Engineer: What stands out on this target is a tyrosine on a helix, with a methionine right beside it. The target is a phosphogluconate dehydrogenase (decarboxylating) C-terminal domain-containing protein from Paenibacillaceae, and the binder is a 92-residue minibinder.
Target sequence: MAAKQAIVCALMQGPEADYEAGERIAREMYAPVMRAHRITVEQMAVLEPAMAETVGAMMATVLGEAMEEAVSRGVPYEAAKDFMLGHINIELAIVFEKVNPFSDACLVAIEYGRKAMIKEGWRELFRPESIREQIDIMLHPEKLQALKAEG
Starting binder sequence: MLKVEAIAVSFNSRLGLAFVIYKYGDEIRVLVFDARSGDVVNLPVEEAIKTVREAIKNGTSIKPKEDDEVPDELLKDERVPPLPSFVLRKKK

In silico complex, binder last:
Amino acid sequence: MAAKQAIVCALMQGPEADYEAGERIAREMYAPVMRAHRITVEQMAVLEPAMAETVGAMMATVLGEAMEEAVSRGVPYEAAKDFMLGHINIELAIVFEKVNPFSDACLVAIEYGRKAMIKEGWRELFRPESIREQIDIMLHPEKLQALKAEG
Amino acid sequence: MLKVEAIAVSFNSRLGLAFVIYKYGDEIRVLVFDARSGDVVNLPVEEAIKTVREAIKNGTSIKPKEDDEVPDELLKDERVPPLPSFVLRKKK
């Protein structure tokens, strides 16, 4: 694999020389590096856990569950998997690479799905206090079980 | 007891590798987390570079030779959010 990597780096504490040392070490470890994005620790927390795990991994799990639902209704497993992954590739290209817009019919389905499956106000997950709560629950997972019992 | 102080964190989402660079007294060490395996490796800087580069070159996961010994100070440091989420999933 000769593809250059894009990485993120943040200074935790200390002088700027420590950041420069950290980025240099990161570039050596991940070589070859195309780009190192310097961000703050707070911005790192927005990326992980909020964006990548609380939203991203959760949504990937829902995609897997949708596939299993199709299988439970008689679709062969390999067909459902191939169909899902093929469509996700196209959809990711539309959303992130802007190659072509979704069709009008697909936009209707997206709106229906958003209303049926996404809690209004979900962007509150990215507020600092919510991110701290997410980290706290990850460090103390028994707190999540208590929340499930209440709900 | 030597002072443990996180200096910098870095993440490569394409490879699923995160690491924290930290000071342990006068020594600089690296915690490397491999998100695919869930393993954590605690190494001096030069050894960490060799290990990570070899794993990338060979297309293999990073595997610890001993059980991880992540300093408690880093596990409790709220300023290291990526590391706690990866490490806690690995820690038993």
């Amino acid at each position: 694999m000769a593809a250059k990597q894009a990485i993120v780096c943040a200074l935790m504490q200390g002088p700027e020389a420590d950041y420069e040392a950290g980025e240099r070490i990161a570039r050596e470890m991940y070589a070859p590096v195309m780009r190192a994005h310097r961000i703050t620790v707070e911005q790192m927390a927005v990326l992980e856990p909020a964006m990548a795990e609380t939203v991203g991994a959760m949504m990937a799990t829902v995609l897997g569950e949708a596939m299993e639902e199709a299988v439970s209704r008689g679709v062969p497993y390999e067909a459902a998997k191939d169909f899902m992954l093929g469509h996700i590739n196209i959809e990711l290209a539309i959303v992130f690479e802007k190659v072509n817009p979704f069709s009008d019919a697909c936009l209707v389905a997206i709106e229906y799905g958003r209303k049926a499956m996404i809690k209004e106000g979900w962007r509150e997950l990215f507020r600092p206090e919510s991110i701290r709560e997410q980290i706290d629950i990850m460090l103390h997972p028994e707190k999540l079980q208590a929340l499930k019992a209440e709900g | 007891m030597l002072k443990v102080e996180a200096i910098a964190v870095s993440f490569n989402s394409r490879l699923g590798l995160a690491f924290v660079i930290y000071k342990y007294g006068d020594e600089i060490r690296v915690l490397v987390f491999d998100a695919r395996s869930g393993d954590v490796v605690n190494l001096p800087v030069e050894e960490a570079i060799k290990t990570v580069r070899e794993a990338i070159k060979n297309g293999t996961s990073i595997k610890p030779k001993e059980d991880d010994e992540v300093p408690d100070e880093l596990l409790k440091d709220e300023r290291v959010p990526p590391l706690p989420s990866f490490v806690l999933r690995k820690k038993k």
How does the binder meet that tyrosine?

Analyst: It is Tyr30, next to Met29. In the starting model, binder Phe19 packs on both, binder Leu17 bonds to Tyr30 through its backbone, and binder helix 1 covers Met29 with Ile49, Val52 and Arg53. Nearby, the binder's first strand pairs with the target strand running from Gln5 to Leu11. All of these structures and binding effects are computed estimates, and only experiments could confirm them.

Engineer: The first mutant carries Ala6 to Val, Phe11 to Tyr, Leu17 to Asn and Arg89 to Phe. What do those residues do beforehand?

Analyst: Ala6 and Phe11, on strand 1, hold target Gln13 and Val8 through their backbones, and Ala6 also packs on Met12. Leu17, on strand 2, bonds to Tyr30 through its backbone. Arg89, on helix 2, forms a salt bridge with target Glu53. The modelled interaction stays about as strong, so the starting design remains the current lead. Tyr11 now packs on target Glu48 and Asn17 on Tyr30, while Phe89 finds no steady partner. The new packing may offset the lost salt bridge.

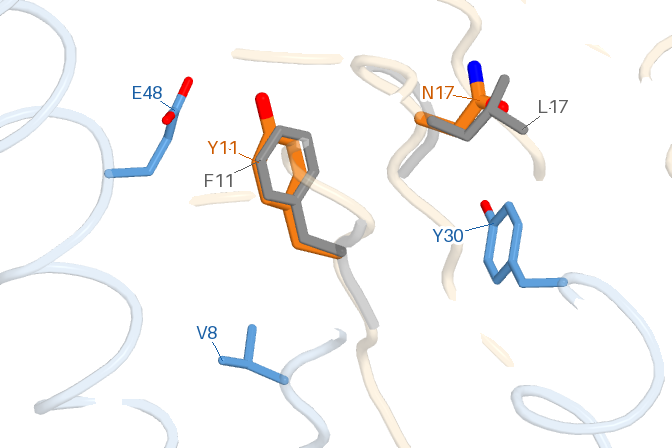
Phe11 to Tyr and Leu17 to Asn near target residues Val8, Tyr30 and Glu48, with old side chains in gray, new ones in orange and the target's in blue. The close-ups each come from a single predicted structure, whose polar contacts are dashed; the description keeps to bonds found in a majority of the models.

Engineer: Next, Phe11 to Val, Leu17 to Lys, Pro82 to Asp and Phe86 to Met.

Analyst: Phe11 and Leu17 have the backbone roles just described. Pro82, in a loop, packs on target Met44 and Glu48, and Phe86, on helix 2, also packs on Glu48. No real change is predicted, and the lead stands. Both backbone bonds survive, and Val11 packs on target Val8 and Met44. Asp82 sits near target Glu48 and Glu53, where like charges probably repel, which may cancel what Val11 gains.

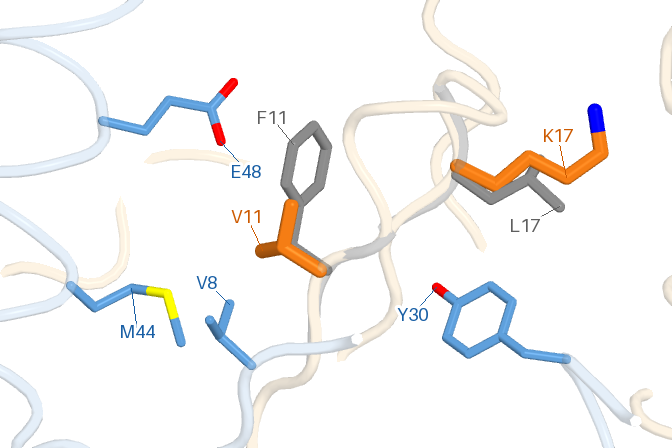
Phe11 to Val and Leu17 to Lys near target residues Val8, Tyr30, Met44 and Glu48.

Engineer: Then strand 2 alone: Ala18 to Ile with Phe19 to Tyr.

Analyst: Ala18 only grazes target Tyr30, whereas Phe19 packs on Met29 and Tyr30. The pair is expected neither to help nor to hurt, so nothing is carried forward. Tyr19 keeps that packing, adds Ile25 and Ala26, and its side chain bonds to the backbone of target Gly22 and Ala26. Those contacts look like an improvement, and they don't explain why the prediction stays flat.

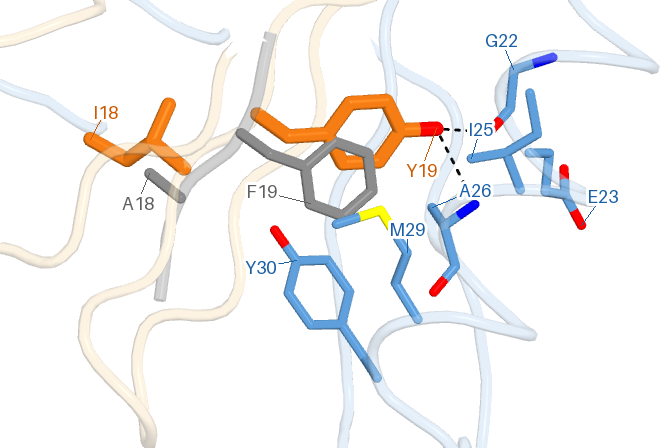
Ala18 to Ile and Phe19 to Tyr near target residues Gly22, Glu23, Ile25, Ala26, Met29 and Tyr30.

Engineer: What about Ile7 to Gly, Ala8 to Ser, Arg53 to Gln and Leu75 to Glu?

Analyst: Ile7, on strand 1, pairs backbone to backbone with target Met12 and packs on Asp18. Ala8 and Leu75 make only faint contacts. Arg53, on helix 1, packs on Met29, and its side chain bonds to the backbone of target Glu28. The predicted strength is about the same, and the lead is kept. The binder settles into a shifted pose: Gly7, Ser8 and Glu75 hold nothing steadily, while Gln53 bonds to the backbone of both Glu28 and Met29. Gln is polar like Arg, which may be why that link persists.

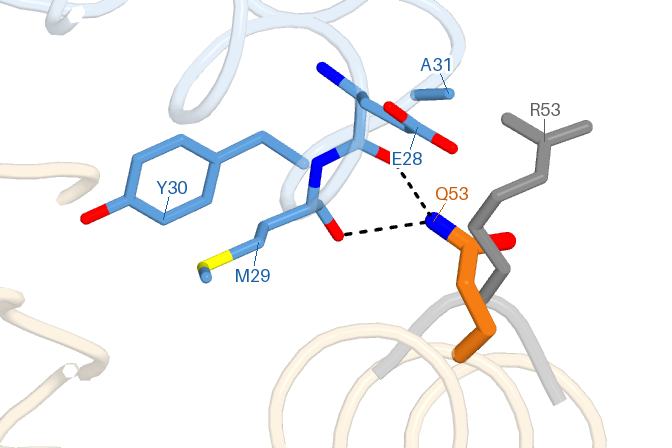
Arg53 to Gln near target residues Glu28, Met29, Tyr30 and Ala31.

Engineer: Now Ile21 to Asp and Val30 to Trp.

Analyst: Ile21, on strand 2, packs on target Gly22 and Ile25, and Val30, on strand 3, packs on Met29. Again the model sees little difference, and the lead is unchanged. Asp21 and Trp30 make only glancing contact, and binder Lys23 loses its salt bridge with target Asp18. Binder Val52 and Ile56 now pack on Tyr30, and this new greasy contact may make up for the losses.

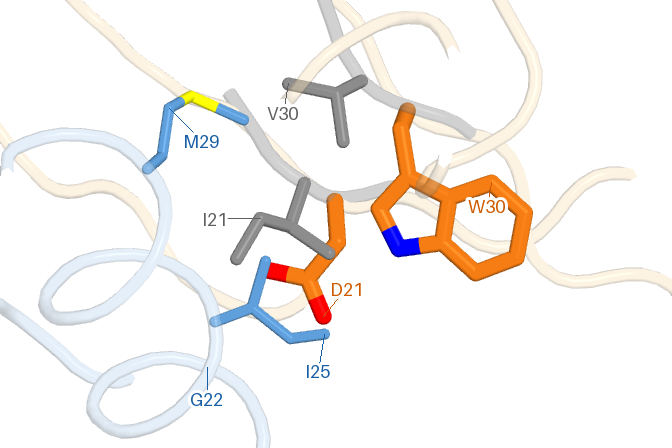
Ile21 to Asp and Val30 to Trp near target residues Gly22, Ile25 and Met29.

Engineer: The next mutant is small: Ile7 to Val and Ala48 to Val.

Analyst: Ile7 has the strand pairing and Asp18 contact already described, and Ala48, on helix 1, lightly touches Met29. This pair is expected to hurt, so the lead stays. The model can't place the mutant reliably, so there are no new contacts to read. One possibility is that the bulkier Val48 crowds the helix against the target.

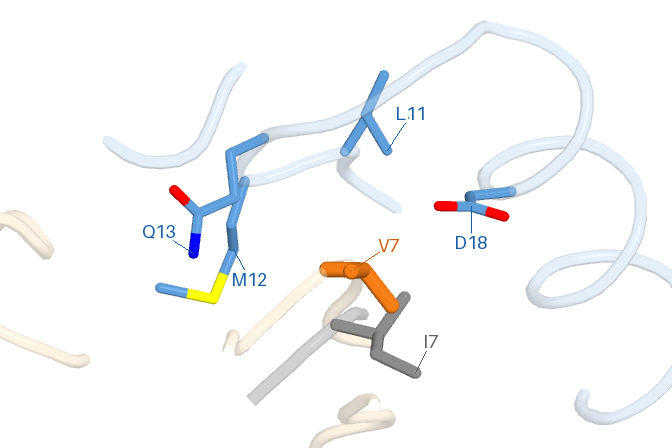
Ile7 to Val near target residues Leu11, Met12, Gln13 and Asp18.

Engineer: And the same two positions with Ile7 to Leu and Ala48 to Tyr?

Analyst: The old contacts are the same. The modelled interaction gets much weaker, and the lead is retained. Once more there is no trustworthy pose. Tyr is larger than Val, so the bigger drop fits crowding at position 48, but both mutants also change position 7, and neither edit can be blamed alone.

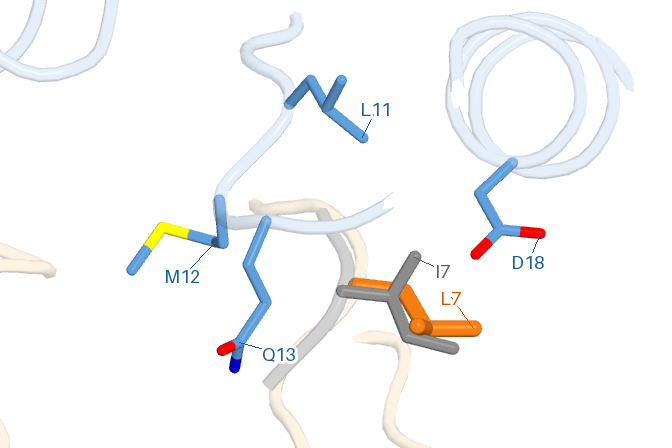
Ile7 to Leu near target residues Leu11, Met12, Gln13 and Asp18.

Engineer: Back to the tyrosine, with Phe19 to Thr, plus Arg79 to Trp.

Analyst: Phe19 packs on Met29 and Tyr30, and Arg79, in a loop, brushes Met12, Gln13 and Val41 of the target. The modelled interaction gets much stronger, and both edits carry forward into a new current lead. Thr19 still packs on Met29 and now hydrogen-bonds to Tyr30, while Trp79 packs on target Arg132. A small polar side chain may suit the tyrosine better than a second aromatic ring, though Trp79 could share the credit.

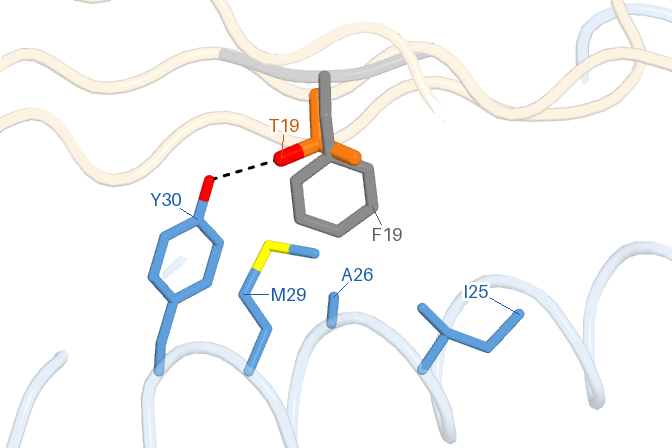
Phe19 to Thr near target residues Ile25, Ala26, Met29 and Tyr30.

Engineer: On that lead, try Ala8 to Gln, Leu17 to Ala, Pro82 to Ile and Phe86 to Tyr.

Analyst: In the lead, Leu17 packs on Tyr30 and Pro82 on Met44, while Ala8 and Phe86 touch the target only lightly. The prediction barely moves, so none of the four is adopted. Gln8 reaches target Cys9, Tyr19 and Gly22, and Ile82 packs on Met12 and Val41, but Ala17 hardly meets Tyr30. The smaller side chain at 17 may give back what the others gain.

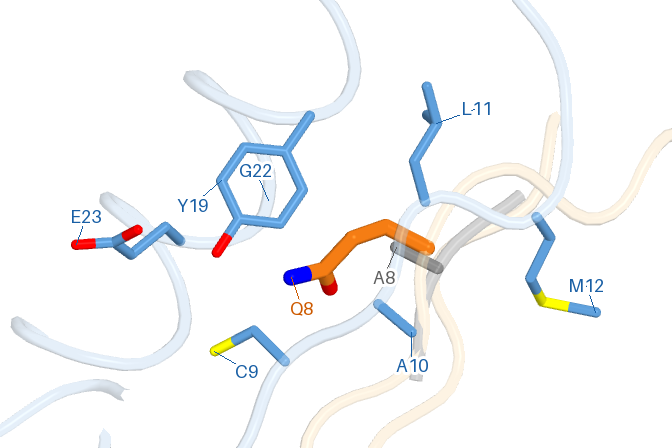
Ala8 to Gln near target residues Cys9, Ala10, Leu11, Met12, Tyr19, Gly22 and Glu23.

Engineer: Glu5 to Lys with Phe86 to Ile reverses a charge. Does that matter?

Analyst: Glu5, on strand 1, packs on target Gln13, and Phe86 only skims Glu48. Not noticeably: the predicted binding is level with the lead, which stays in place. Lys5 packs on the same Gln13, and Ile86 has no steady contact. Gln13 is uncharged, so it plausibly has little preference between the two.

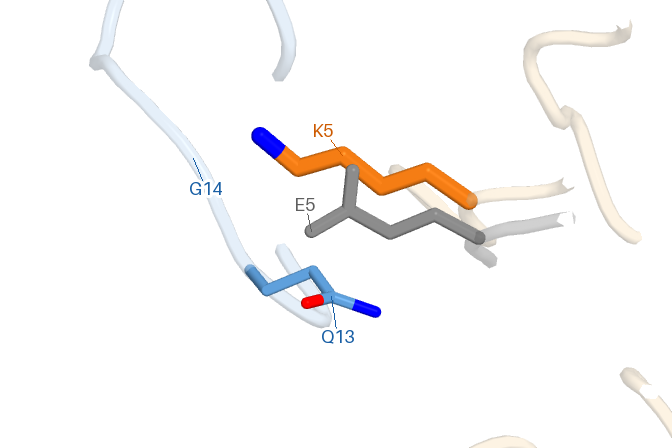
Glu5 to Lys near target residues Gln13 and Gly14.

Engineer: A heavier set: Glu5 to Gln, Val9 to Lys, Leu17 to Ala and Pro84 to Trp.

Analyst: Val9, on strand 1, pairs with the backbone of target Ala10 and packs on Met12 and Met44. Pro84, in a loop, packs on Met138 and Leu139. Glu5 and Leu17 still pack on Gln13 and Tyr30. Overall the computed strength holds steady, and the lead is not replaced. Lys9 forms a salt bridge with target Glu48, and Trp84 spreads over Glu48, Glu53, Leu139 and their neighbors. However, the strand pairing slides: position 9 now pairs with Val8 and Ile7 with Ala10. Losing the old alignment may offset the new contacts.

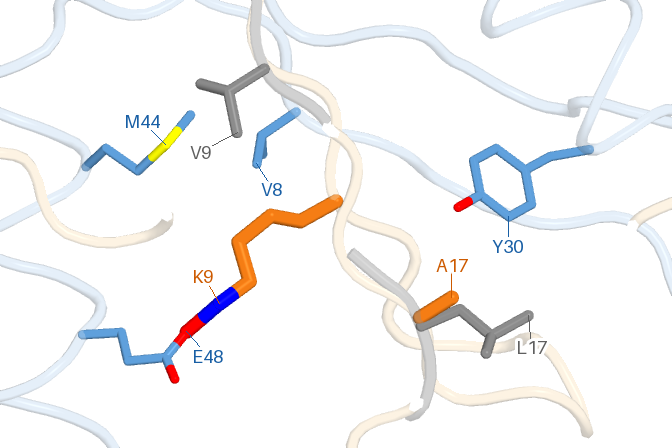
Val9 to Lys and Leu17 to Ala near target residues Val8, Tyr30, Met44 and Glu48, with the old binder laid onto the new pose.

Engineer: Staying on strand 1, what of Ser10 to Ala and Phe11 to His?

Analyst: Ser10 packs on target Cys9. Phe11 pairs with the backbone of Val8 and packs on Glu48. This mutant is expected to help, and with both edits it becomes the current lead. His11 keeps the backbone pairing and adds a hydrogen bond to Glu48, while Ala10 touches its surroundings lightly. A polar ring probably suits an acidic neighbor better than Phe does, but Ser10 to Ala is not tested separately.

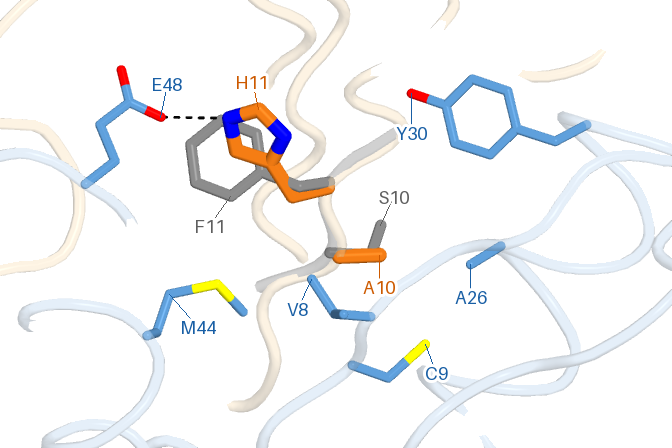
Phe11 to His and Ser10 to Ala near target residues Val8, Cys9, Ala26, Tyr30, Met44 and Glu48.

Engineer: Can position 19 be greasy again? The set is Arg14 to Val, Thr19 to Val, Val80 to Ala and Val87 to Trp.

Analyst: Thr19 packs on Met29 and hydrogen-bonds to Tyr30. Val80, in a loop, packs on Met12, Val87, on helix 2, packs on Leu139, and Arg14 is nearly idle. The modelled interaction gets weaker, and the lead keeps its Thr. Val19 packs on Met29 and Tyr30 but cannot make the hydrogen bond, a plausible part of the cost. Trp87 and Val14 also lack steady contacts, so the blame is shared.

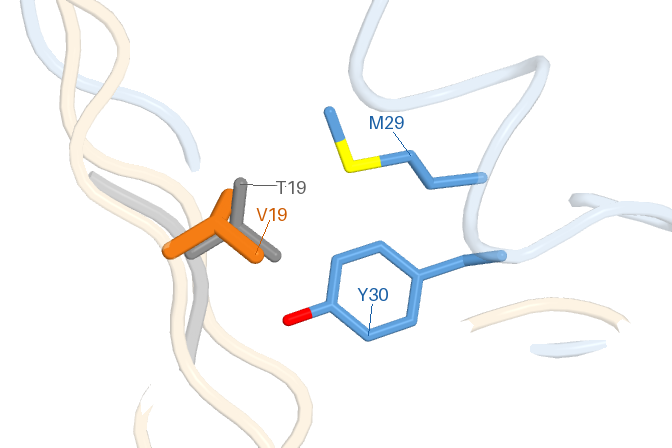
Thr19 to Val near target residues Met29 and Tyr30.

Engineer: Val9 to Ala and Trp79 to Lys trims two large side chains.

Analyst: Val9 pairs with Ala10 and packs on Ala10, Met12 and Met44. Trp79 has no steady contact in this lead. The trimmed version is predicted to bind about equally well, so the lead is left alone. Ala9 keeps the pairing and both methionines, and Lys79 just grazes Gln13. The small Ala apparently still suffices here.

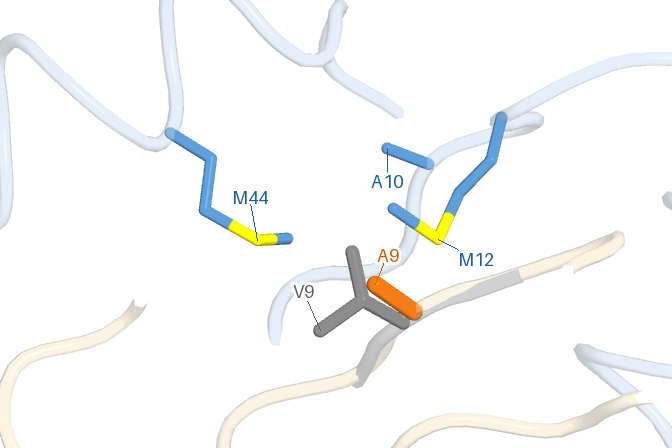
Val9 to Ala near target residues Ala10, Met12 and Met44.

Engineer: Val9 to Ala returns, now with Ala6 to Pro, Ala8 to Val and Arg14 to Gln.

Analyst: Ala6 packs on Met12 and bonds to Gln13 through its backbone, Ala8 and Arg14 make faint contacts, and Val9 is as before. A stronger modelled interaction results, and all four edits join the current lead. Pro6 and Ala9 keep their main contacts, Val8 packs on target Tyr19 and Gly22, and the Gln14 side chain bonds to the backbone of target Ala6. Val8 may help by adding greasy surface beside Tyr19, but the gain belongs to the set.

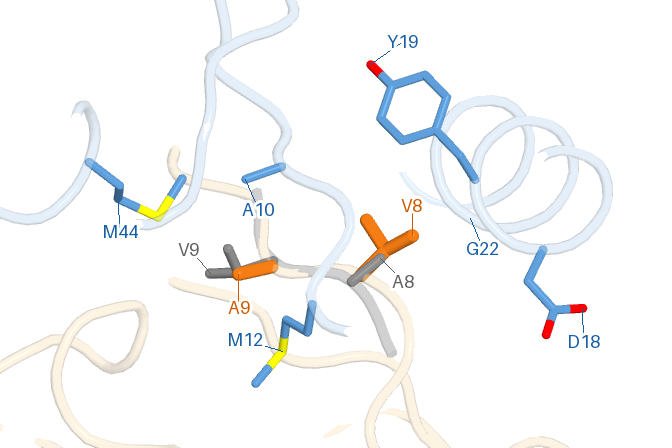
Val9 to Ala and Ala8 to Val near target residues Ala10, Met12, Asp18, Tyr19, Gly22 and Met44.

Engineer: And Ala18 to Lys with Thr60 to Ser?

Analyst: Ala18 barely meets Tyr30, and Thr60, in a loop, has no steady contact. The expected effect is negligible, and the lead is kept. Lys18 forms salt bridges with target Glu48 and Glu53, while Ser60 remains idle. Exposed charge pairs often add little because water already satisfies both partners, which may be the case here.

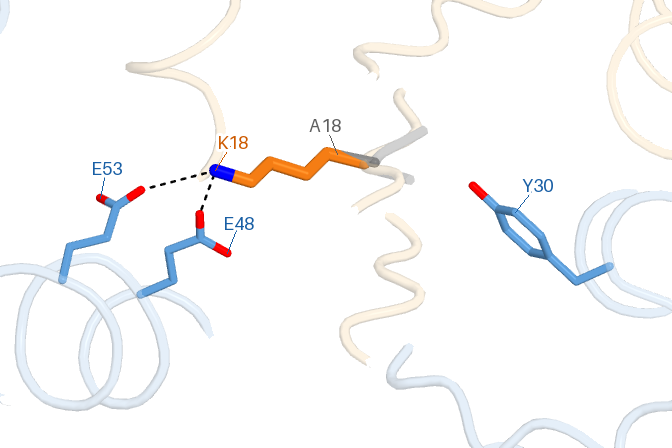
Ala18 to Lys near target residues Tyr30, Glu48 and Glu53.

Engineer: Which design comes out on top?

Analyst: The lead carrying Ala6 to Pro, Ala8 to Val, Val9 to Ala, Ser10 to Ala, Phe11 to His, Arg14 to Gln, Phe19 to Thr and Arg79 to Trp. Its predicted binding is far stronger than the starting design's.
Best design sequence: MLKVEPIVAAHNSQLGLATVIYKYGDEIRVLVFDARSGDVVNLPVEEAIKTVREAIKNGTSIKPKEDDEVPDELLKDEWVPPLPSFVLRKKK

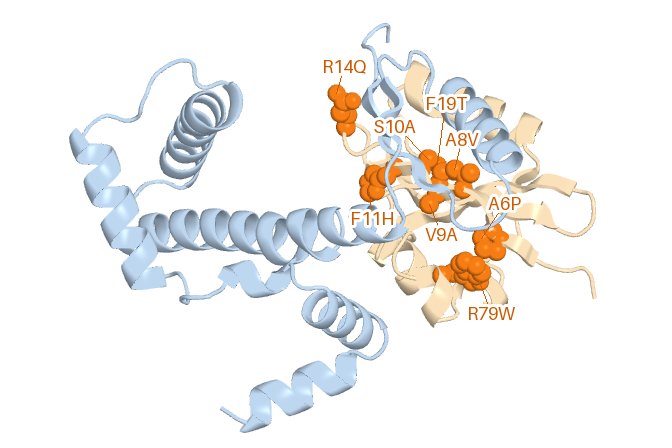
The whole complex, with the target in pale blue, the binder in pale orange and the side chains that differ from the start as orange spheres.

Engineer: What, then, does this target want from a binder?

Analyst: The predictions favor a first strand that stays aligned with the target's edge strand, with Ile7 paired to Met12, position 9 to Ala10 and position 11 to Val8. Position 9 can be as small as Ala. Position 8 appears to suit a compact greasy residue such as Val, since Ser and Gln bring no gain in their sets. At position 11, His beside Glu48 looks better than Phe, Tyr or Val, with the doubt that Ser10 changes alongside it.

Around Tyr30 and Met29, the predictions favor a small side chain at position 19 that can also hydrogen-bond. Thr appears in the largest gain, Tyr brings none, and Val appears in a set that loses. Greasy residues at 49, 52 and 56 cover the same patch, while position 17 tolerates several replacements.

As for what to avoid, bulk at position 48 is suspect, though it is never separated from changes at Ile7. Negative charge near Glu48 and Glu53 has little to recommend it, and extra salt bridges there don't raise the predicted strength by themselves.